Shaping a nanobody against a bacterial BLUF domain

The starting design is a nanobody of 123 residues that rests its binding loops against a bacterial BLUF domain-containing protein, mainly along the target's strands. All effects on binding described here are presumably sensible estimates from structure prediction, and neither they nor the structures come from measurement.

The target's sequence is MHHIIYLSLAVKPFTSEQLEKLLAVARRRNTELAITGILFYGNERFLQVLEGEEEAVRAVYASIKRDPRHQNIITYANKPITQRAFTLP

The nanobody starts as QVQLVESGGGLVQAGGSLRLSCAASGASSGILFRTWFRQAPGKEREFVAAVIESIGFTTYLPSVKGRFTISRDNAKNTVYLQMSSLKPEDTAVYYCGGSTDGGYYDINDADYWGQGTQVTVSS

Computed backbone of the complex, before any changes:
């Protein structure tokens, strides 16, 4: 079991509609990959926790880092964990 | 079903310190994060600090970073805001918020709110 925590800056402010679409896509992907976590947005910043199998979490994070809708990505954690802290994808 | 009660507010001179407490009771085991907000007269409520309770990750309003510290006492189901180097600009009613839902969160909102505690910083 592995987790990644990161912070990033949105290139442009997200509307509520845009955030709902982002979440819907992310939850589908995360469910398929058995990834759980949490996503915050506010003040043009994202903060996310991703939990799951190391290979899956790393692959998703690589895709997140390539996403042009945000920038200035800071990785706060990228390490093994003993158990999940979140239940929802 | 969840009740949040703030305490520890008061009058303090500039440069002084206060510790605010937010005690959670009721069906509080589902709270994923606790947030401090503040609202000065005639201004909109603003985010101050938050903690993701399960992992201990904290984040702060830039203007208070380094002066304020959010922390949690797991045994008491209580979150604290230690405020130091207080300025008159910190004068506001401070509110505790708690959120229980997973997934997307607006950092500027909460599912449950306390009644607020007044902090007044005199020069």

Residues are numbered sequentially along each chain, not by an antibody scheme. In the binder's CDR1, Phe33 lies against the target's Phe40. In CDR2, Ile52 meets the target's Phe86, and Phe57 sits among its Ile5, Leu47 and Tyr76. In CDR3, Tyr104 touches the target's Leu19, Leu23 and Tyr41, Tyr105 covers Ile38 and Phe40, and Ile107 rests on Gly42. Both Tyr105 and Ile107 form backbone hydrogen bonds with the target's Tyr41. Every swap below is in the binder, and each step is compared with the current lead, the best design up to that point.

What happens when CDR3 takes T100R, G102T and G103T together? Thr100 has no lasting contact, Gly102 grazes the target's Arg27 and Leu88, and Gly103 grazes Arg27, Ile38 and Leu39. The variant is predicted to bind more tightly and becomes the current lead. Thr103 hydrogen-bonds to Arg27, pairs its backbone with Leu39 and leans on Leu88 and Pro89, while Thr102 touches lightly and Arg100 makes no stable contact. The binder's Tyr104 trades the target's Leu19 for Leu39. The loop may be better seated, but no single swap can take the credit.

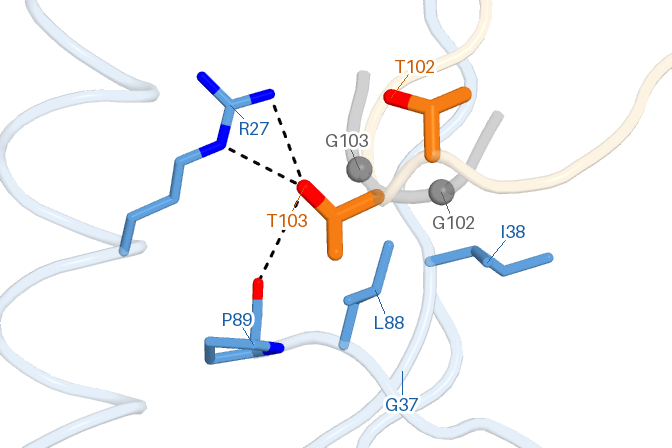
G103T and G102T near the target's Arg27, Ile38, Leu88 and Pro89, with old side chains gray, new ones orange and target residues blue. Throughout, dashed lines are the polar contacts of just the one model drawn; a bond that most other predictions lack is treated as absent in the text.

How does F57W fare, enlarging the ring that sits among the target's Ile5, Leu47 and Tyr76? It is far inferior by the score. The binder can no longer be placed reliably, so there are no new contacts to read. Tryptophan's double ring is probably too bulky for this patch.

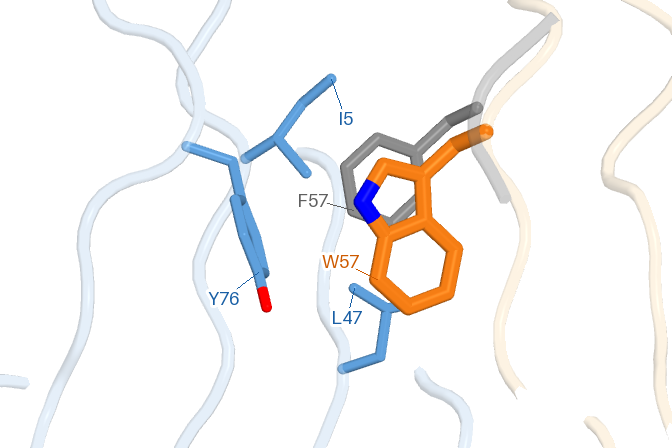
F57W beside the target's Ile5, Leu47 and Tyr76.

What about T103D, where threonine bonds to the target's Arg27 and Leu39 and touches Leu88 and Pro89? This swap is expected to hurt badly, and the complex has no dependable arrangement. Aspartate could in principle pair with arginine, but shedding water from a charge beside nonpolar residues may cost more than that pairing returns.

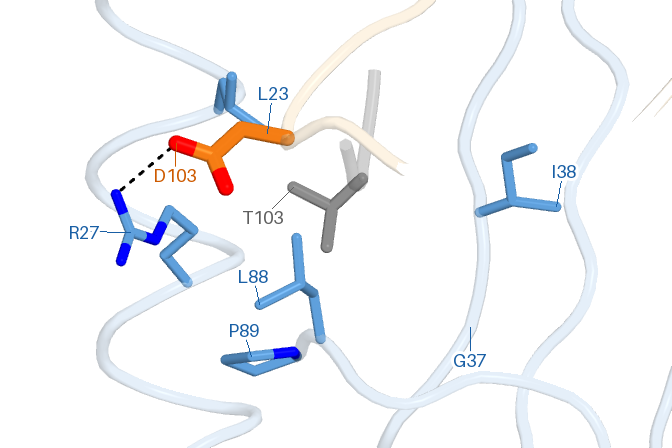
T103D with the target's Leu23, Arg27, Leu88 and Pro89.

The next step combines F33A, F57W and D101G. What follows from changing the residues that touch the target's Phe40, occupy its Leu47 patch and brush its Leu88, respectively? Binding is predicted to weaken greatly, with no trustworthy placement. F57W alone does as much, so this says little about the other swaps.

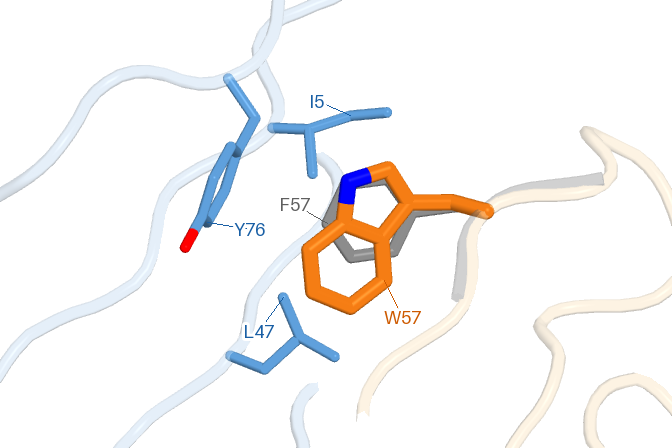
F57W, one of this step's swaps, near the target's Ile5, Leu47 and Tyr76.

What does Y105L do, given that tyrosine covers the target's Ile38 and Phe40 and pairs its backbone with Leu39 and Tyr41? It is predicted to strengthen binding, and the variant becomes the current lead, keeping the earlier CDR3 swaps. Leu105 retains all these contacts, although the binder's Ile52 leaves Ile38. The contacts do not explain the gain, but a compact, wholly nonpolar side chain may suit this greasy surface better.

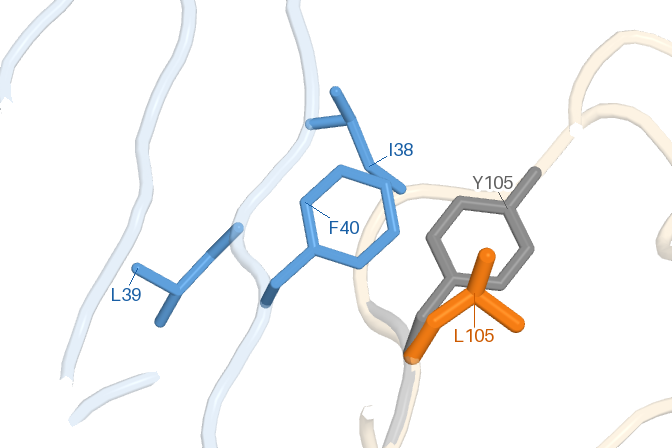
Y105L against the target's Ile38, Leu39 and Phe40.

How do L32A, F57W and D106E work together? Leu32 has no consistent contact, Phe57 occupies its usual patch, and Asp106 skims the target's Tyr41 and Gly42. The result is far inferior by the score, and the binder's position is uncertain. Tryptophan could again account for the whole loss.

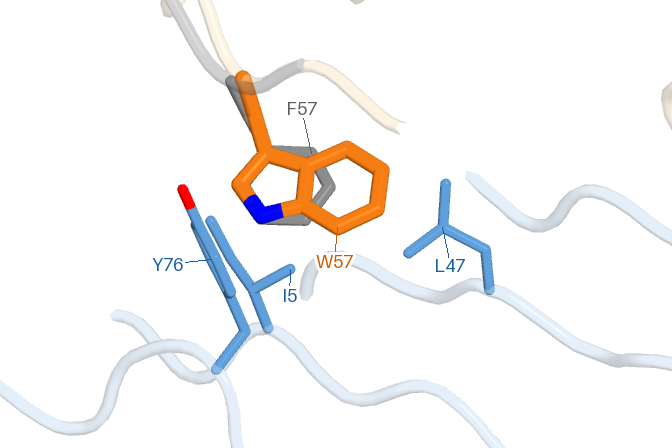
F57W from this combination, with the target's Ile5, Leu47 and Tyr76.

And F57W by itself, now that Leu105 is in place? Phe57 still meets the target's Ile5, Leu47 and Tyr76. The variant is predicted to bind much more weakly and has no convincing docking position. The change in CDR3 apparently makes no extra room for CDR2.

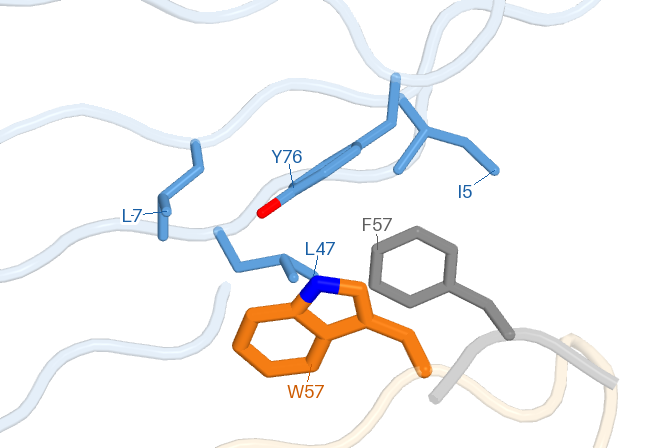
F57W among the target's Ile5, Leu7, Leu47 and Tyr76.

What comes of T102G, T103G and I107L? Thr102 brushes the target's Gly37, Ile38 and Leu88, Thr103 bonds to Arg27 and Leu39, and Ile107 lies on Tyr41 and Gly42. The combination is expected to hurt a great deal. Both glycines make only glancing contact, while Leu107 keeps the backbone bond to Tyr41 and also reaches Phe40. Elsewhere, the binder's Ile55, Asp101 and Tyr104 lose the target's Val49, Thr87 and Tyr41, respectively, and Tyr104 regains Leu19. Adjacent glycines may loosen the loop, or leucine may shift it; this step cannot separate the two.

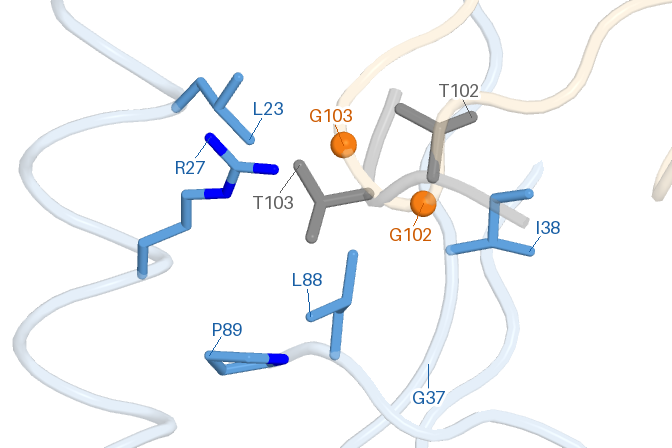
T103G and T102G near the target's Leu23, Arg27, Ile38 and Leu88.

Does D106E matter, when aspartate only skims the target's Tyr41 and Gly42? It is predicted to weaken binding. Glutamate makes the same faint contacts, and the binder's Asp101 comes away from the target's Leu88. The cause is unclear, though the shorter acid may support the loop's shape better.

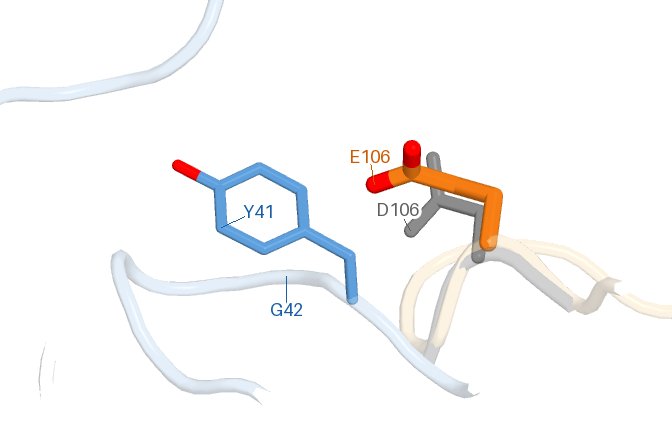
D106E next to the target's Tyr41 and Gly42.

What is the effect of S54A, at a CDR2 serine that grazes the target's Ala85 and Phe86? The score is essentially unchanged, and the current lead stays. Alanine grazes only Ala85, suggesting that the serine's hydroxyl contributes little at this edge.

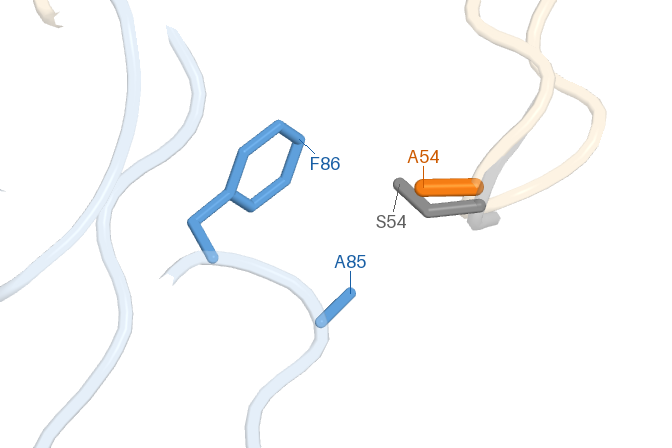
S54A near the target's Ala85 and Phe86.

How about I107V, which removes one carbon from a residue that lies on the target's Tyr41 and Gly42 and bonds to Tyr41 through its backbone? The variant is predicted to bind far more weakly, and no reliable complex emerges. Valine can form the same backbone bond, so isoleucine's exact shape probably matters. Nearby glycine, having no side chain, leaves a space that the extra carbon may help fill.

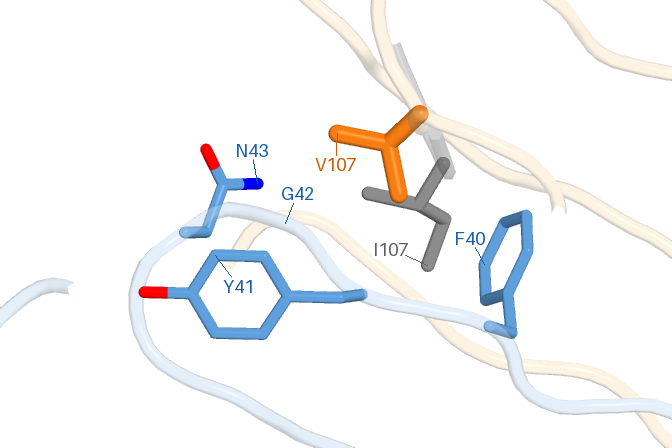
I107V with the target's Phe40, Tyr41, Gly42 and Asn43.

What does F33A do alone, removing the ring that meets the target's Phe40? Predicted binding is about level, and the swap is not kept. Ala33 still touches Phe40, while the binder's Leu32 gains Ile38 and its Asp101 loses Leu88. Neighboring side chains may make up for the missing ring.

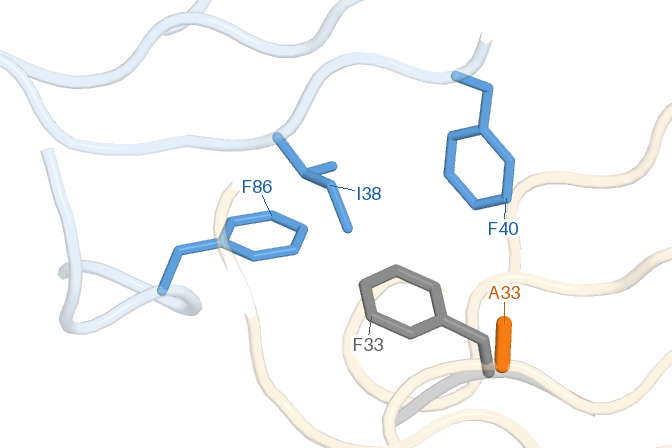
F33A beside the target's Ile38, Phe40 and Phe86.

Ser99 has no regular contact with the target, so what happens with S99F? It is expected to hurt severely, leaving the binding arrangement unresolved. Target contacts offer no explanation. A large ring near the base of CDR3 may crowd the nanobody itself and displace the loop.

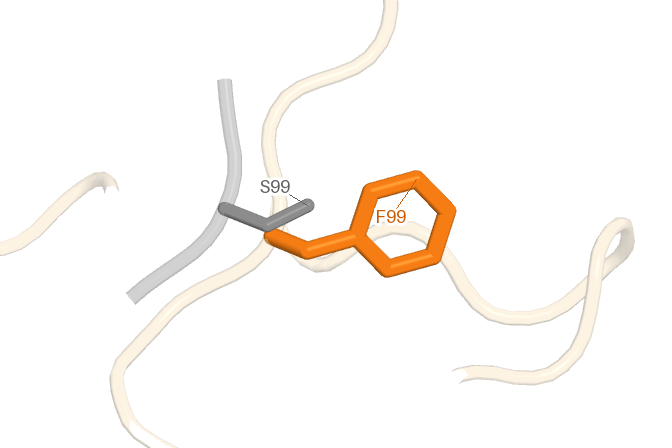
S99F, with no target residue close enough to be drawn.

Where do T103L, Y104M and I107V take the design? Thr103 bonds to the target's Arg27 and Leu39, Tyr104 touches Leu23, Leu39 and Tyr41, and Ile107 lies on Tyr41 and Gly42. The variant is far inferior by the score and cannot be positioned with confidence. Since I107V suffices for such a loss, the other swaps cannot be judged.

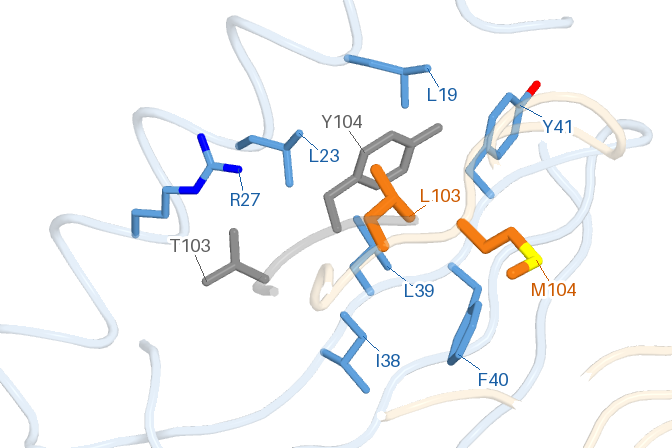
T103L and Y104M, laid onto the earlier design's pose, near the target's Leu19, Leu23, Arg27 and Tyr41.

What if F33L, F57I and L105M arrive together? Phe33 meets the target's Phe40, Phe57 spans Ile5, Leu47 and Tyr76, and Leu105 covers Ile38 and Phe40. Binding is predicted to weaken sharply. Leu33 and Met105 preserve their predecessors' contacts, but Ile57 reaches only Ile5, and the binder's Ile55 loses Val49. An underfilled patch at position 57 is a plausible cause, although that swap is not isolated.

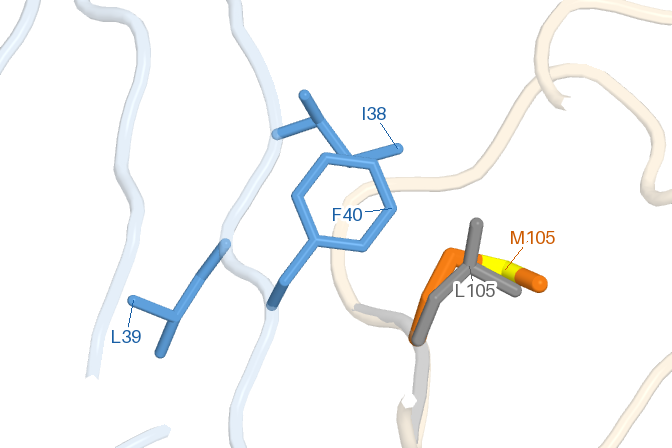
L105M against the target's Ile38, Leu39 and Phe40.

How does F57K behave, putting a flexible, charged chain where the ring meets the target's Ile5, Leu47 and Tyr76? It is expected to hurt greatly, and the binder finds no well-defined seat. Lysine lacks a flat face, and these neighbors probably offer its charge little compensation.

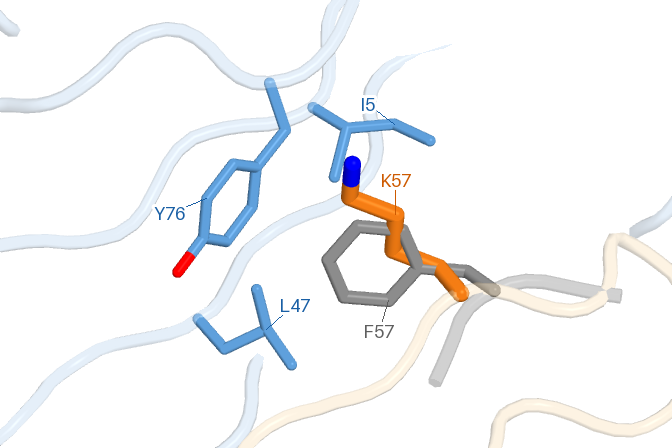
F57K among the target's Ile5, Leu47 and Tyr76.

What about D101G alone? In the current lead, Asp101 hydrogen-bonds to the target's Thr87 and touches Leu88. The variant is predicted to bind much more weakly, with no credible placement. Those contacts come and go among variants, so the larger cost may be that glycine here lets CDR3 lose its shape.

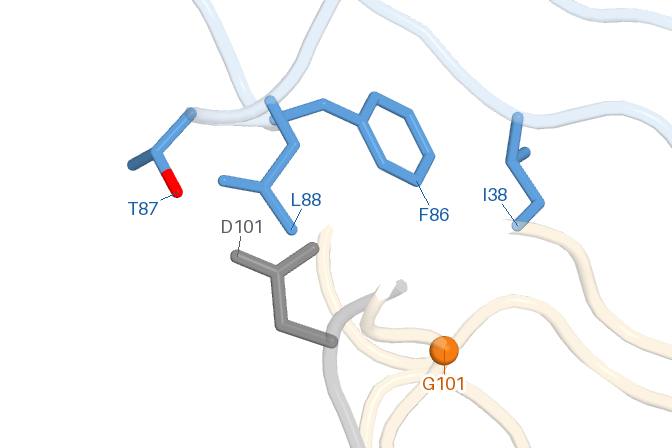
D101G, laid onto the earlier design's pose, near the target's Phe86, Thr87 and Leu88.

What does T103G do by itself, at the threonine that bonds to the target's Arg27 and Leu39 and leans on Leu88 and Pro89? It is superior by the score and becomes the current lead. Gly103 keeps only the backbone bond to Leu39, and the binder's Ile55 and Asp101 also lose contacts. These losses do not explain the gain; perhaps glycine lets the backbone pair with less strain. The earlier setback with T102G, T103G and I107L therefore probably involves the other swaps, alone or in combination.

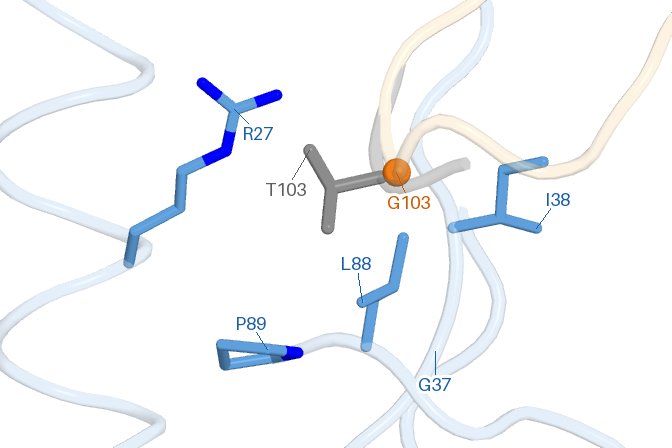
T103G near the target's Arg27, Ile38, Leu88 and Pro89.

With Gly103 restored, how does F57W fare at the target's Ile5, Leu47 and Tyr76, which Phe57 still touches? It is predicted to weaken binding drastically, again without a dependable complex. The same result across different leads points to a local problem of fit.

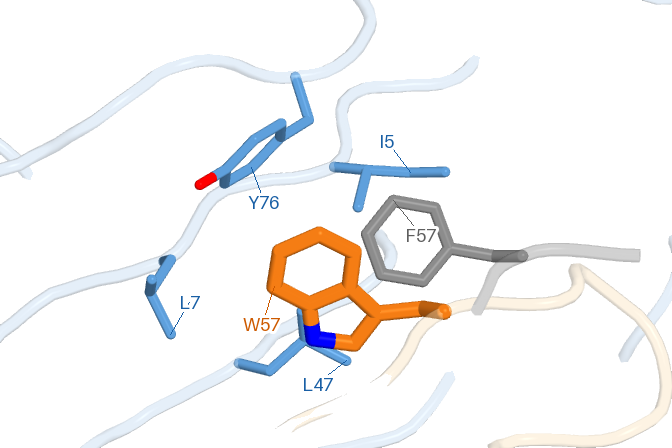
F57W with the target's Ile5, Leu7, Leu47 and Tyr76.

The best design overall carries T100R, G102T and Y105L, with position 103 back at glycine. It is far superior to the start by the score, and its interface is predicted with moderate confidence.

Its sequence is QVQLVESGGGLVQAGGSLRLSCAASGASSGILFRTWFRQAPGKEREFVAAVIESIGFTTYLPSVKGRFTISRDNAKNTVYLQMSSLKPEDTAVYYCGGSRDTGYLDINDADYWGQGTQVTVSS

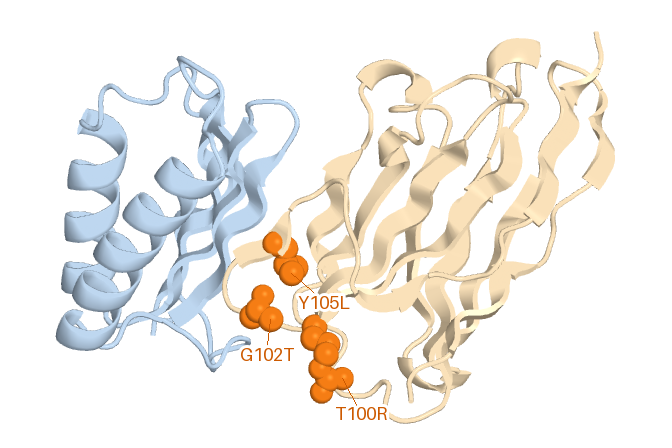
The final complex, with the target pale blue, the binder pale orange and side chains that differ from the start as orange spheres.

The predictions favor a CDR3 that runs along the target's strand, with the binder's Gly103, Leu105 and Ile107 making backbone hydrogen bonds to Leu39 and Tyr41. They prefer glycine at 103, leucine over tyrosine at 105 against the target's Ile38 and Phe40, and isoleucine at 107 over its Tyr41 and Gly42. The binder's Tyr104 covers the target's Leu23, Leu39 and Tyr41, and its Asn108 bonds to Asn43, though neither is tested alone. The target's Ile5, Leu47 and Tyr76 are best served by phenylalanine at 57, while the binder's nonpolar Leu32, Phe33, Ile52 and Ile55 gather around the target's Phe40 and Phe86.

Alanine is tolerated at binder positions 33 and 54, and the separate worth of Arg100 and Thr102 remains unknown. The predictions favor keeping Ser99, Asp101 and Asp106, probably for the loop's shape, and avoiding tryptophan or lysine at 57, phenylalanine at 99, aspartate at 103 and valine at 107.